Researcher: The target is flavin reductase from Pseudoxanthomonas.

Target sequence: MSAQAAALPAPETQESPFDARRLRDAFGHFATGVAIVTARGSDDQRLGMTINSLASLSLQPALLLWSIACSSRSHDRFAGEVGHFAIHVLGEHQRALSRQFQQSAQDRFAGLAVVDNAHGVPLLSGCLVRFECATERIVPAGDHSIVIGRVQHIQEHPGEPLLFHRGRFGHFQDAS

Starting minibinder: MRYPTLKNMEEFEEFMEELLEELEEIMSEEEREEFERRIYEQVEEMMDVMEEQGLKSVTLYLPQ

A model of the two together, with the target as the first chain:
């Protein structure tokens, strides 16, 4: 499986000048939300994983992006196989759900009520905002692939976000 | 793991009544009330999504 990306190839022979742990820790100063991405595999298996790499991209067309490590067991699923996915931005009280989708067990969906949308994508309840997306493009980039999604549906709920900063969960407090 | 699929709130309520009876032997009344509350919240939202998008059913993922 391969992405048909127009992006420039990564410099595969160039070694990083940084220790990987140091670089990861430096990236961690940039606080993020936490989200769960779900999809339906060609083998009819429901897929899900926790991410913190969601970013907005475009208003017209409506695009977002997120990234997935090439070493992830889910990489070829999300960055090649599936044509649709849903992103669930988590609320501040959903830390346990975040950890549930970090596990590698078959029962990632345990305890959940799920509806599959028209494309078979499992939708989760209770999140701050849900984006239902079609896969627009996959862009290989070093040891990750960027997944660009075209937003087809949005559903929002009141609440505050679950935040992630320096490897720890946090909550939003209004600075003003 | 048990995966009931539910087409409406009536089916859900019938299923939950049976499930809560089964759980009386292994869970306290307080534990069952909290379990029921959390499942109801999820199912209510998913039933609304199902109706709004014209979808067929809600699936519960219940560990055994």
């Amino acid at each position: 499986m391969s992405a048909q990306a127009a992006a420039l190839p990564a410099p595969e022979t160039q070694e990083s000048p940084f220790d990987a742990r140091r670089l990861r820790d430096a990236f961690g100063h940039f606080a993020t939300g936490v989200a769960i991405v779900t999809a339906r595999g060609s083998d009819d298996q429901r897929l899900g994983m926790t991410i913190n790499s969601l970013a907005s991209l475009s208003l017209q067309p409506a695009l977002l992006l997120w990234s997935i490590a090439c070493s992830s067991r889910s990489h070829d699923r999300f960055a090649g196989e599936v044509g649709h996915f849903a992103i669930h931005v988590l609320g501040e009280h959903q830390r346990a759900l975040s950890r549930q989708f970090q596990q590698s067990a078959q029962d990632r969906f345990a305890g959940l009520a799920v509806v599959d949308n028209a494309h078979g994508v499992p939708l989760l309840s209770g999140c701050l905002v849900r984006f239902e997306c079609a896969t627009e493009r996959i862009v290989p980039a070093g040891d990750h692939s960027i997944v660009i999604g075209r937003v087809q549906h949005i559903q929002e709920h009141p609440g505050e976000p679950l935040l992630f900063h320096r490897g720890r969960f946090g909550h939003f407090q209004d600075a003003s | 793991m048990r995966y009931p699929t539910l087409k409406n709130m009536e089916e859900f309520e019938e299923f939950m009544e049976e499930l809560l009876e089964e759980l009386e032997e292994i869970m306290s009344e307080e534990e069952r009330e909290e379990f029921e509350r959390r499942i109801y919240e999820q199912v209510e939202e998913m039933m609304d999504v199902m109706e709004e998008q014209g979808l067929k059913s809600v699936t519960l993922y219940l560990p055994q």

Modeller: Every structure and binding outcome here is a computational estimate, and none has been measured.

Researcher: Explain what changing the binder's valine 43 to leucine does to binding.

Modeller: It is predicted to impair binding. Val43, on the binder's second helix, only grazes the target's Ala113, and the longer leucine does no more. Elsewhere some contacts form while others go, including those of the binder's Met46 with the target's Ala113 and Leu124. The extra bulk may disturb its neighbours' fit. The starting sequence remains the working design.

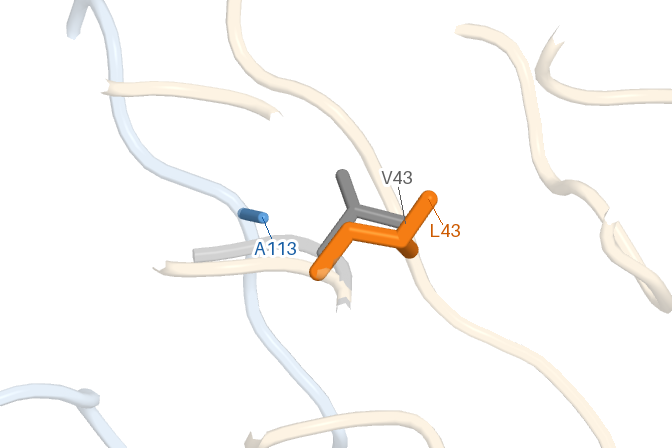
Valine 43 to leucine near the target's Ala113, with the old side chain gray, the new one orange and target residues blue. These views use one predicted model apiece and draw its polar contacts as dashes; the text goes by what most predictions agree on, which may be fewer bonds.

Researcher: Is the tyrosine 61 to glutamate mutant a stronger binder?

Modeller: No, it is predicted to be far weaker. Tyr61, on the binder's strand, hydrogen bonds to the target's Arg46 and lies against Arg46, Phe109, Ala110 and Val114, while its backbone pairs with Gly111 and Leu112. With glutamate, no reliable bound arrangement emerges. A negative charge might seem to suit Arg46, but it probably cannot replace a ring on this largely nonpolar patch. Tyrosine stays.

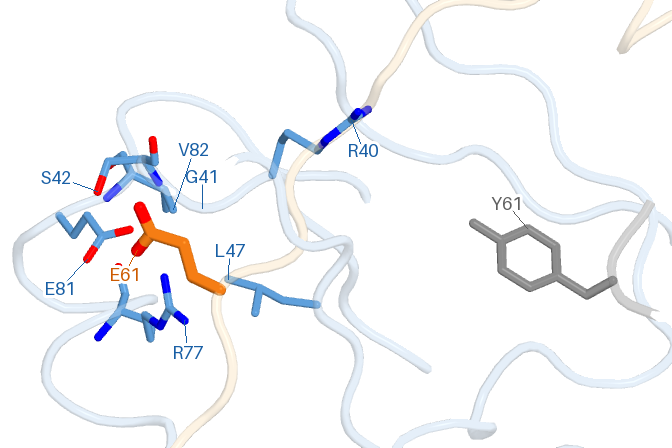
Tyrosine 61 to glutamate, laid onto the earlier design's pose, with the target's Arg40, Gly41, Ser42, Leu47, Arg77, Glu81 and Val82.

Researcher: Good or bad for binding: tyrosine 61 to glutamine?

Modeller: Very bad, by the prediction, so it is dropped. Glutamine keeps the backbone pairing, hydrogen bonds to the target's Arg46 and Asp107, and still touches Phe109. But the packing against Arg46, Ala110 and Val114 is gone, and the binder's Gln42 and Val58 lose contacts too. Polar bonds apparently do not make up for the ring's broad surface.

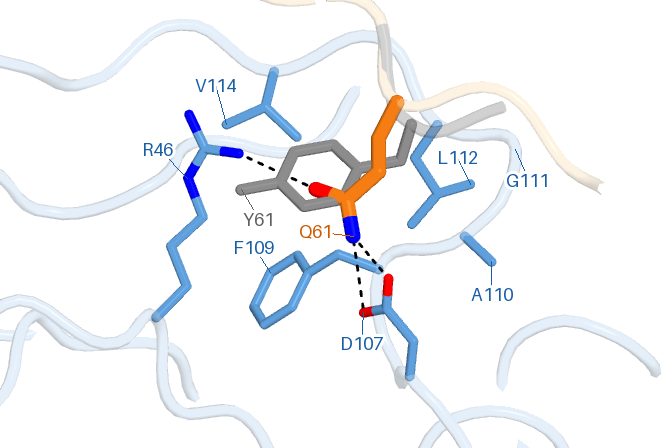
Tyrosine 61 to glutamine, with target residues including Arg46, Asp107, Phe109 and Val114.

Researcher: Verdict on valine 49 to isoleucine together with valine 58 to aspartate?

Modeller: Predicted to be strongly detrimental, with no dependable pose. In the working design, which stays as it is, Val49 on the second helix rests on the target's Val115, and Val58 in a loop rests on Ala113. Aspartate would bring charge to a nonpolar contact and isoleucine could crowd its spot, but either substitution might be responsible.

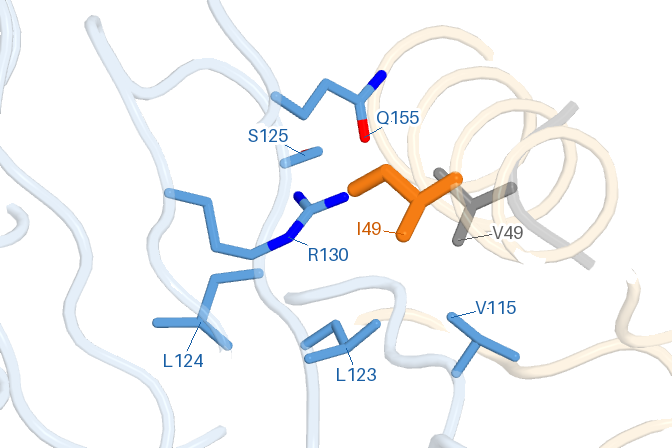
Valine 49 to isoleucine, laid onto the earlier design's pose, with target residues including Val115, Leu123 and Leu124.

Researcher: What does tyrosine 61 to phenylalanine do to binding?

Modeller: It enhances predicted binding, and this mutant becomes the working design. Removing the hydroxyl costs the hydrogen bond to the target's Arg46, but the ring still covers Arg46, Phe109, Ala110 and Val114, and the backbone pairing holds. The binder's Gln42 also gains contact with the target's Leu112, while its Met1 leaves Asp107. I infer that the ring is what counts, and that the hydroxyl may not repay the cost of shedding its water.

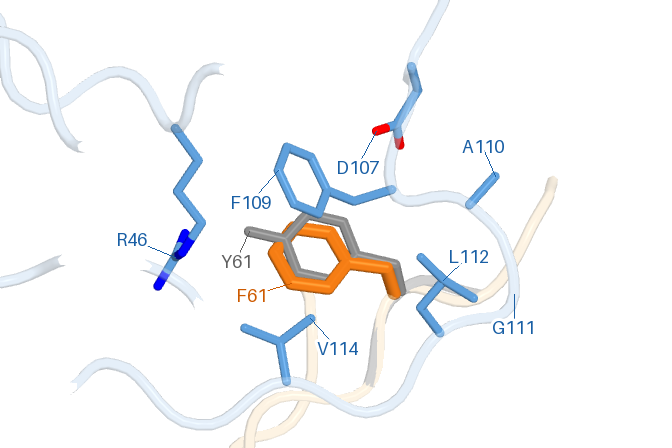
Tyrosine 61 to phenylalanine, with target residues including Arg46, Phe109, Ala110 and Val114.

Researcher: Does phenylalanine 61 to threonine make a stronger binder?

Modeller: No, a much weaker one in the model, so Phe61 stays. Threonine generally suits strands, and it keeps the backbone pairing, touches the target's Phe109 and Ala110, and hydrogen bonds to Arg46. Yet it no longer lies against Arg46 or reaches Val114. As with glutamine, a polar bond seems a poor exchange for aromatic coverage.

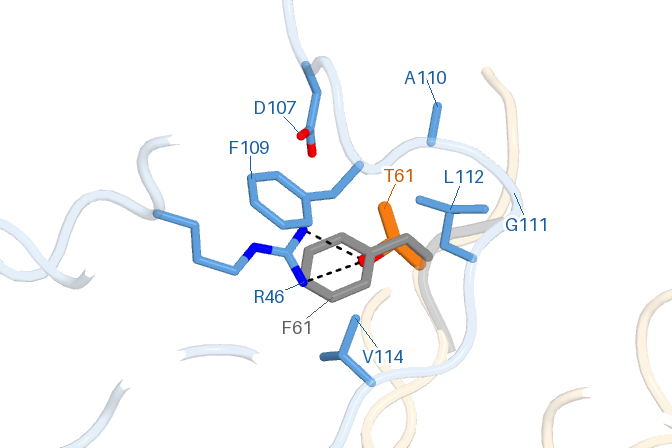
Phenylalanine 61 to threonine, with target residues including Arg46, Phe109, Ala110 and Val114.

Researcher: Is glutamine 42 to tyrosine good or bad for binding?

Modeller: The prediction is very bad, with no trustworthy complex. Gln42, on the binder's second helix, hydrogen bonds to the target's backbone at Gly111 and Ala113 and sits against Leu112 and Ser125. A slim amide can both donate and accept bonds in such a spot, whereas a bulky, rigid ring probably cannot fit the same way. Glutamine is kept.

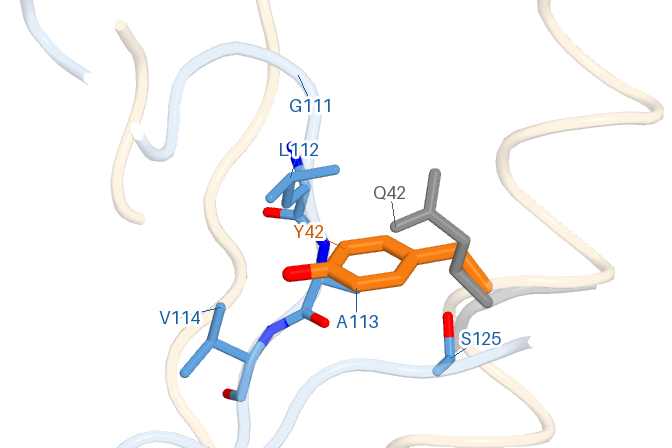
Glutamine 42 to tyrosine, laid onto the earlier design's pose, with target residues including Gly111, Leu112, Ala113 and Ser125.

Researcher: Your verdict on methionine 50 to phenylalanine?

Modeller: Strongly detrimental, as computed, and not carried forward. Met50 on the second helix only brushes the target's Val115, and the mutant yields no convincing pose. So light a contact does not explain so large a loss. Perhaps the ring upsets the binder's own packing where flexible methionine can adapt.

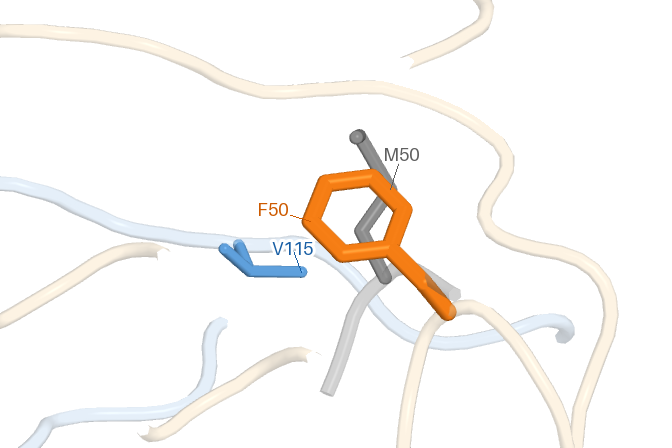
Methionine 50 to phenylalanine beside the target's Val115.

Researcher: Explain the effect of methionine 46 to tyrosine combined with glutamine 53 to methionine.

Modeller: The pair is expected to impair binding severely, and no reliable pose is found. Both sit on the second helix. Met46 nestles among the target's Ala113, Val114, Val115, Leu124 and Ser125, where tyrosine may be too large. Gln53 hydrogen bonds to the target's Glu132, which methionine cannot do in the same way. The two effects cannot be separated, and neither substitution is kept.

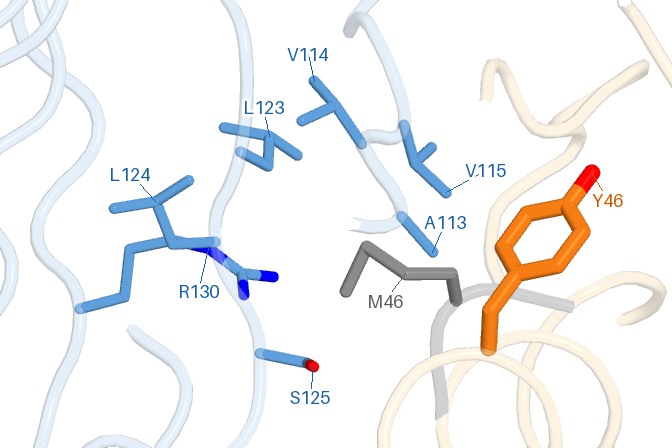
Methionine 46 to tyrosine, with target residues including Ala113, Val114, Val115, Leu124 and Ser125.

Researcher: Is the tyrosine 3 to leucine mutant stronger?

Modeller: No, it is predicted to bind about as well, so the working design stands. Tyr3, in a loop near the binder's N-terminus, hydrogen bonds to the target's Asp107, while leucine makes no lasting contact. The binder's Leu62 gains a backbone bond to the target's Gly111 as Gln42 loses its own. The Tyr3 bond looks dispensable, perhaps because water can replace it.

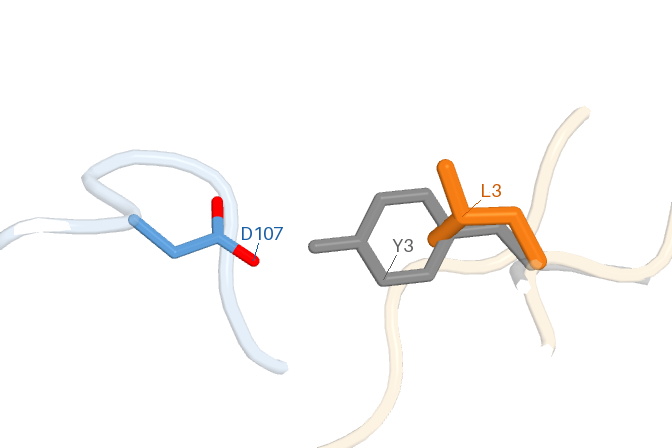
Tyrosine 3 to leucine near the target's Asp107.

Researcher: Good or bad: glutamine 53 to arginine?

Modeller: Good, according to the prediction, and it joins the working design. The hydrogen bond to the target's Glu132 becomes a salt bridge, and the longer side chain also lies against His153. Arginine does come near the target's Arg130, a like charge, but the new attraction and packing appear to outweigh that repulsion.

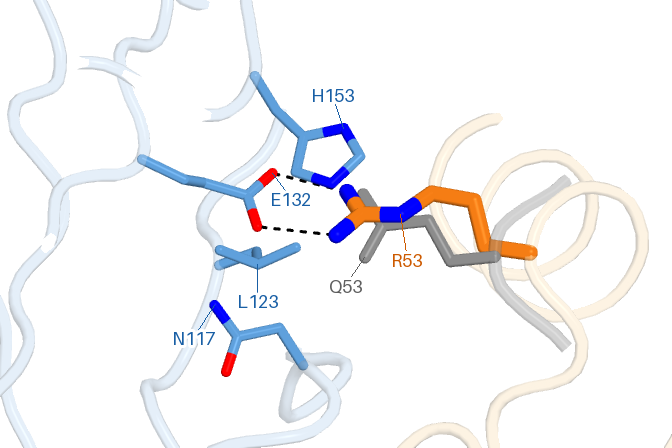
Glutamine 53 to arginine, with the target's Asn117, Leu123, Glu132 and His153.

Researcher: Verdict on arginine 38 to lysine plus glutamate 51 to lysine?

Modeller: Neutral in the model, and neither is adopted. Both positions are on the second helix, and neither holds a steady contact with the target before or after. That probably explains why the pair is tolerated even though it includes a charge reversal.

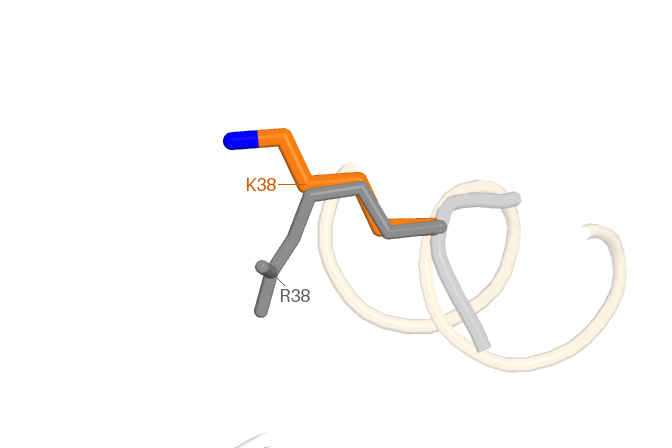
Arginine 38 to lysine, with no target residue close enough to be drawn.

Researcher: What does arginine 53 to lysine do to binding?

Modeller: It impairs predicted binding, so arginine stays. Lysine keeps the salt bridge to the target's Glu132 but leans on Leu123 instead of His153. The binder's Val49 and Met50 also lose touch with the target's Val115, though Val58 gains it. Positive charge alone seems insufficient, and arginine's flat guanidinium group may suit His153 better.

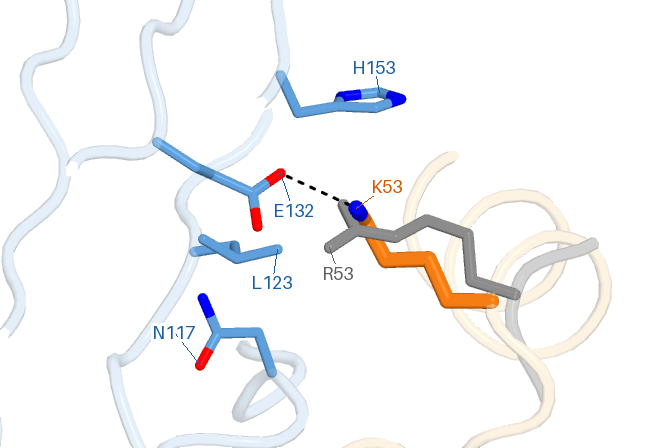
Arginine 53 to lysine, with the target's Asn117, Leu123, Glu132 and His153.

Researcher: Is the valine 58 to tryptophan mutant a stronger binder?

Modeller: No, it is computed to be far weaker, and valine is retained. In the working design this loop residue just skims the target's Ala113 and Val114, whereas tryptophan presses on Ala113 and Val115. Other contacts appear too, but the binder's Gln42 loses its bond to the target's Gly111, and Val49 leaves Val115. The large ring may strain the fit, though the contacts do not fully explain the drop.

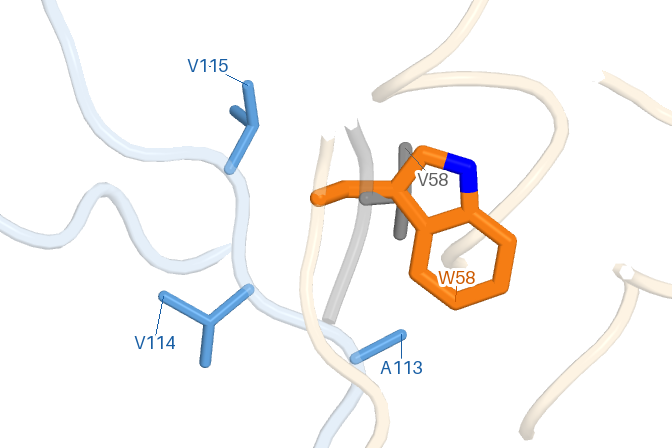
Valine 58 to tryptophan, with the target's Ala113, Val114 and Val115.

Researcher: Good or bad for binding: methionine 46 to leucine with proline 63 to lysine?

Modeller: Neither, by the prediction, so the working design is unchanged. Leucine keeps methionine's contacts with the target's Ala113, Val114, Val115 and Ser125 but misses Leu124, and the binder's Val49 slips off Val115. Pro63, in the tail, hardly reaches the target's Gly111, and lysine makes no steady contact. Both may be mild changes, or their effects may cancel.

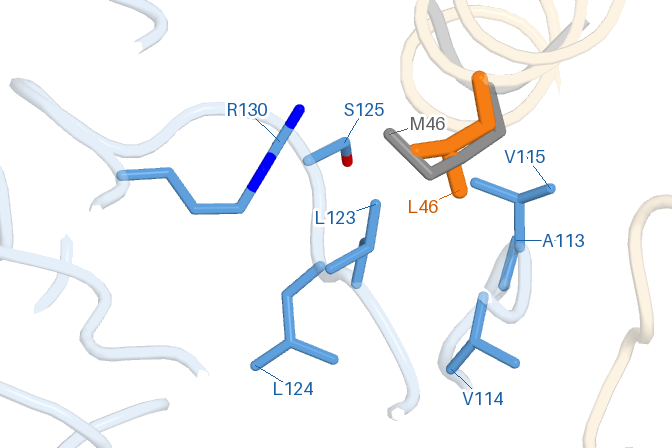
Methionine 46 to leucine, with target residues including Ala113, Val114, Val115, Leu124 and Ser125.

Researcher: And the verdict on glutamate 45 to arginine?

Modeller: Predicted to be detrimental, so glutamate stays. From the second helix, Glu45 forms a salt bridge with the target's Arg130, hydrogen bonds to His157 and the Gly126 backbone, and rests against Ser125 and His157. Arginine keeps only the Ser125 contact. This site offers positive charge and hydrogen bond donors, which likely explains its preference for a carboxylate.

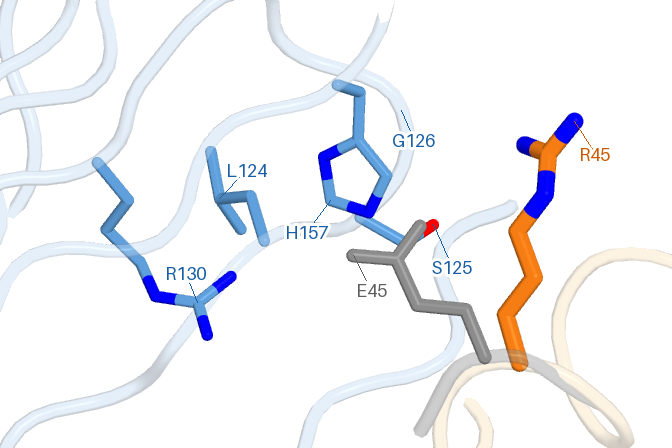
Glutamate 45 to arginine, with target residues including Ser125, Gly126, Arg130 and His157.

Researcher: Explain what methionine 46 to leucine does alongside aspartate 48 to alanine.

Modeller: Together they enhance predicted binding, and both enter the working design. Leucine again covers the target's Ala113, Val114, Val115 and Ser125 without Leu124, and the binder's Val49 again leaves Val115. Position 48, on the same helix, has no steady target contact either way, so contacts do not explain the gain. Alanine favors helices more than aspartate does and may steady this one, but neither substitution appears alone, so the credit belongs to the pair.

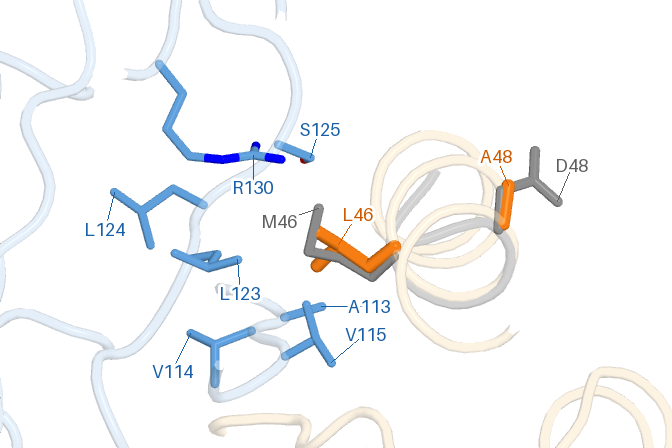
The methionine 46 to leucine and aspartate 48 to alanine mutant, with target residues including Ala113, Val114, Val115 and Ser125.

Researcher: Does glutamate 33 to alanine give a stronger binder?

Modeller: No, predicted binding is about the same, and it is not kept. Neither side chain at this second-helix position engages the target steadily, and the binder's Gln42 loses its touch on the target's Leu112 without evident cost. Adding alanine to this helix does not appear to help automatically.

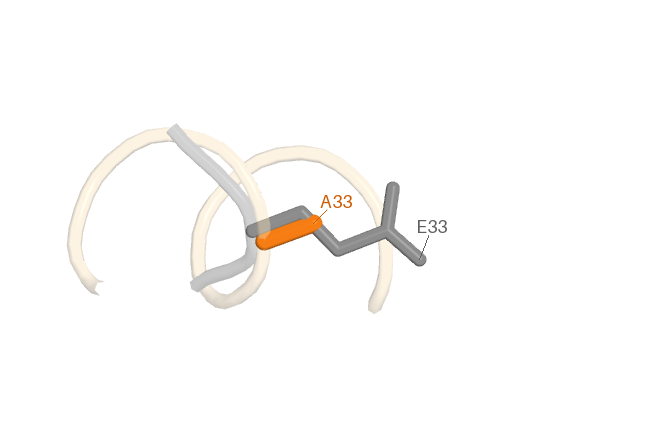
Glutamate 33 to alanine, with no target residue near enough to be drawn.

Researcher: Good or bad: leucine 46 to asparagine with leucine 60 to arginine?

Modeller: Very bad in the model, with no credible pose, so both leucines stay. Leu46 sits on the target's Ala113, Val114, Val115 and Ser125, and Leu60, on the binder's strand, also rests on Ala113. Burying polar or charged groups against this mostly nonpolar stretch is probably costly, though the blame cannot be divided between them.

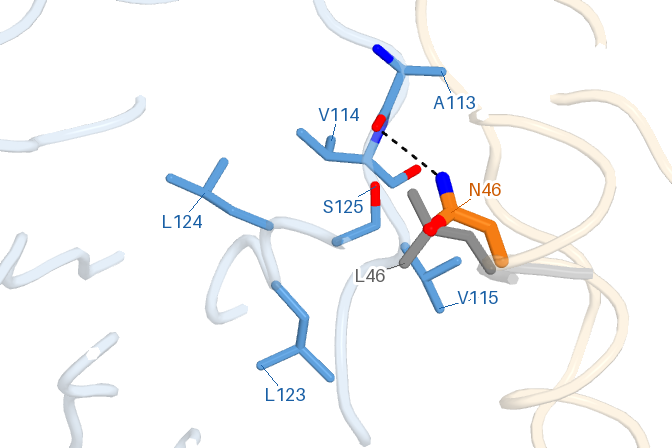
Leucine 46 to asparagine, with target residues including Ala113, Val114, Val115 and Ser125.

Researcher: Which design is best overall?

Modeller: The one combining tyrosine 61 to phenylalanine, glutamine 53 to arginine, methionine 46 to leucine and aspartate 48 to alanine. It is predicted to bind far better than the starting design, with a confidently modelled interface.

Final sequence: MRYPTLKNMEEFEEFMEELLEELEEIMSEEEREEFERRIYEQVEELMAVMEERGLKSVTLFLPQ

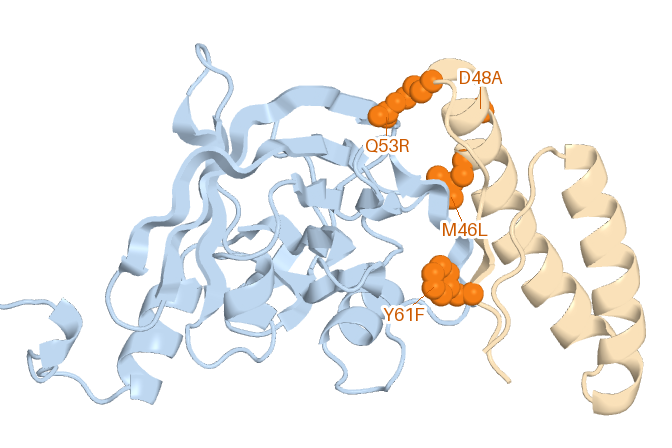
The whole final complex, with the target pale blue, the binder pale orange and side chains that differ from the start as orange spheres.

Researcher: What does this target want from a binder?

Modeller: The predictions favor a binder strand that pairs with the target's backbone, through binder position 59 to Val114 and position 61 to Gly111 and Leu112. Position 61 does best with an aromatic ring, preferably phenylalanine, over the target's Arg46, Phe109 and Val114. Moderately sized nonpolar side chains at binder positions 46, 50, 55 and 60 cover the target's stretch from Ala113 to Val115.

Around that core, the predictions favor glutamine at binder position 42 for the target's backbone, glutamate at 45 for its Arg130 and His157, and arginine at 53 for its Glu132 and His153. They argue against replacing the ring at 61 with a polar side chain, reversing the charge at 45, or adding bulk at 42, 43, 50 or 58. Less certainly, since those substitutions come in pairs, they also disfavor polar groups at 46, 58 and 60.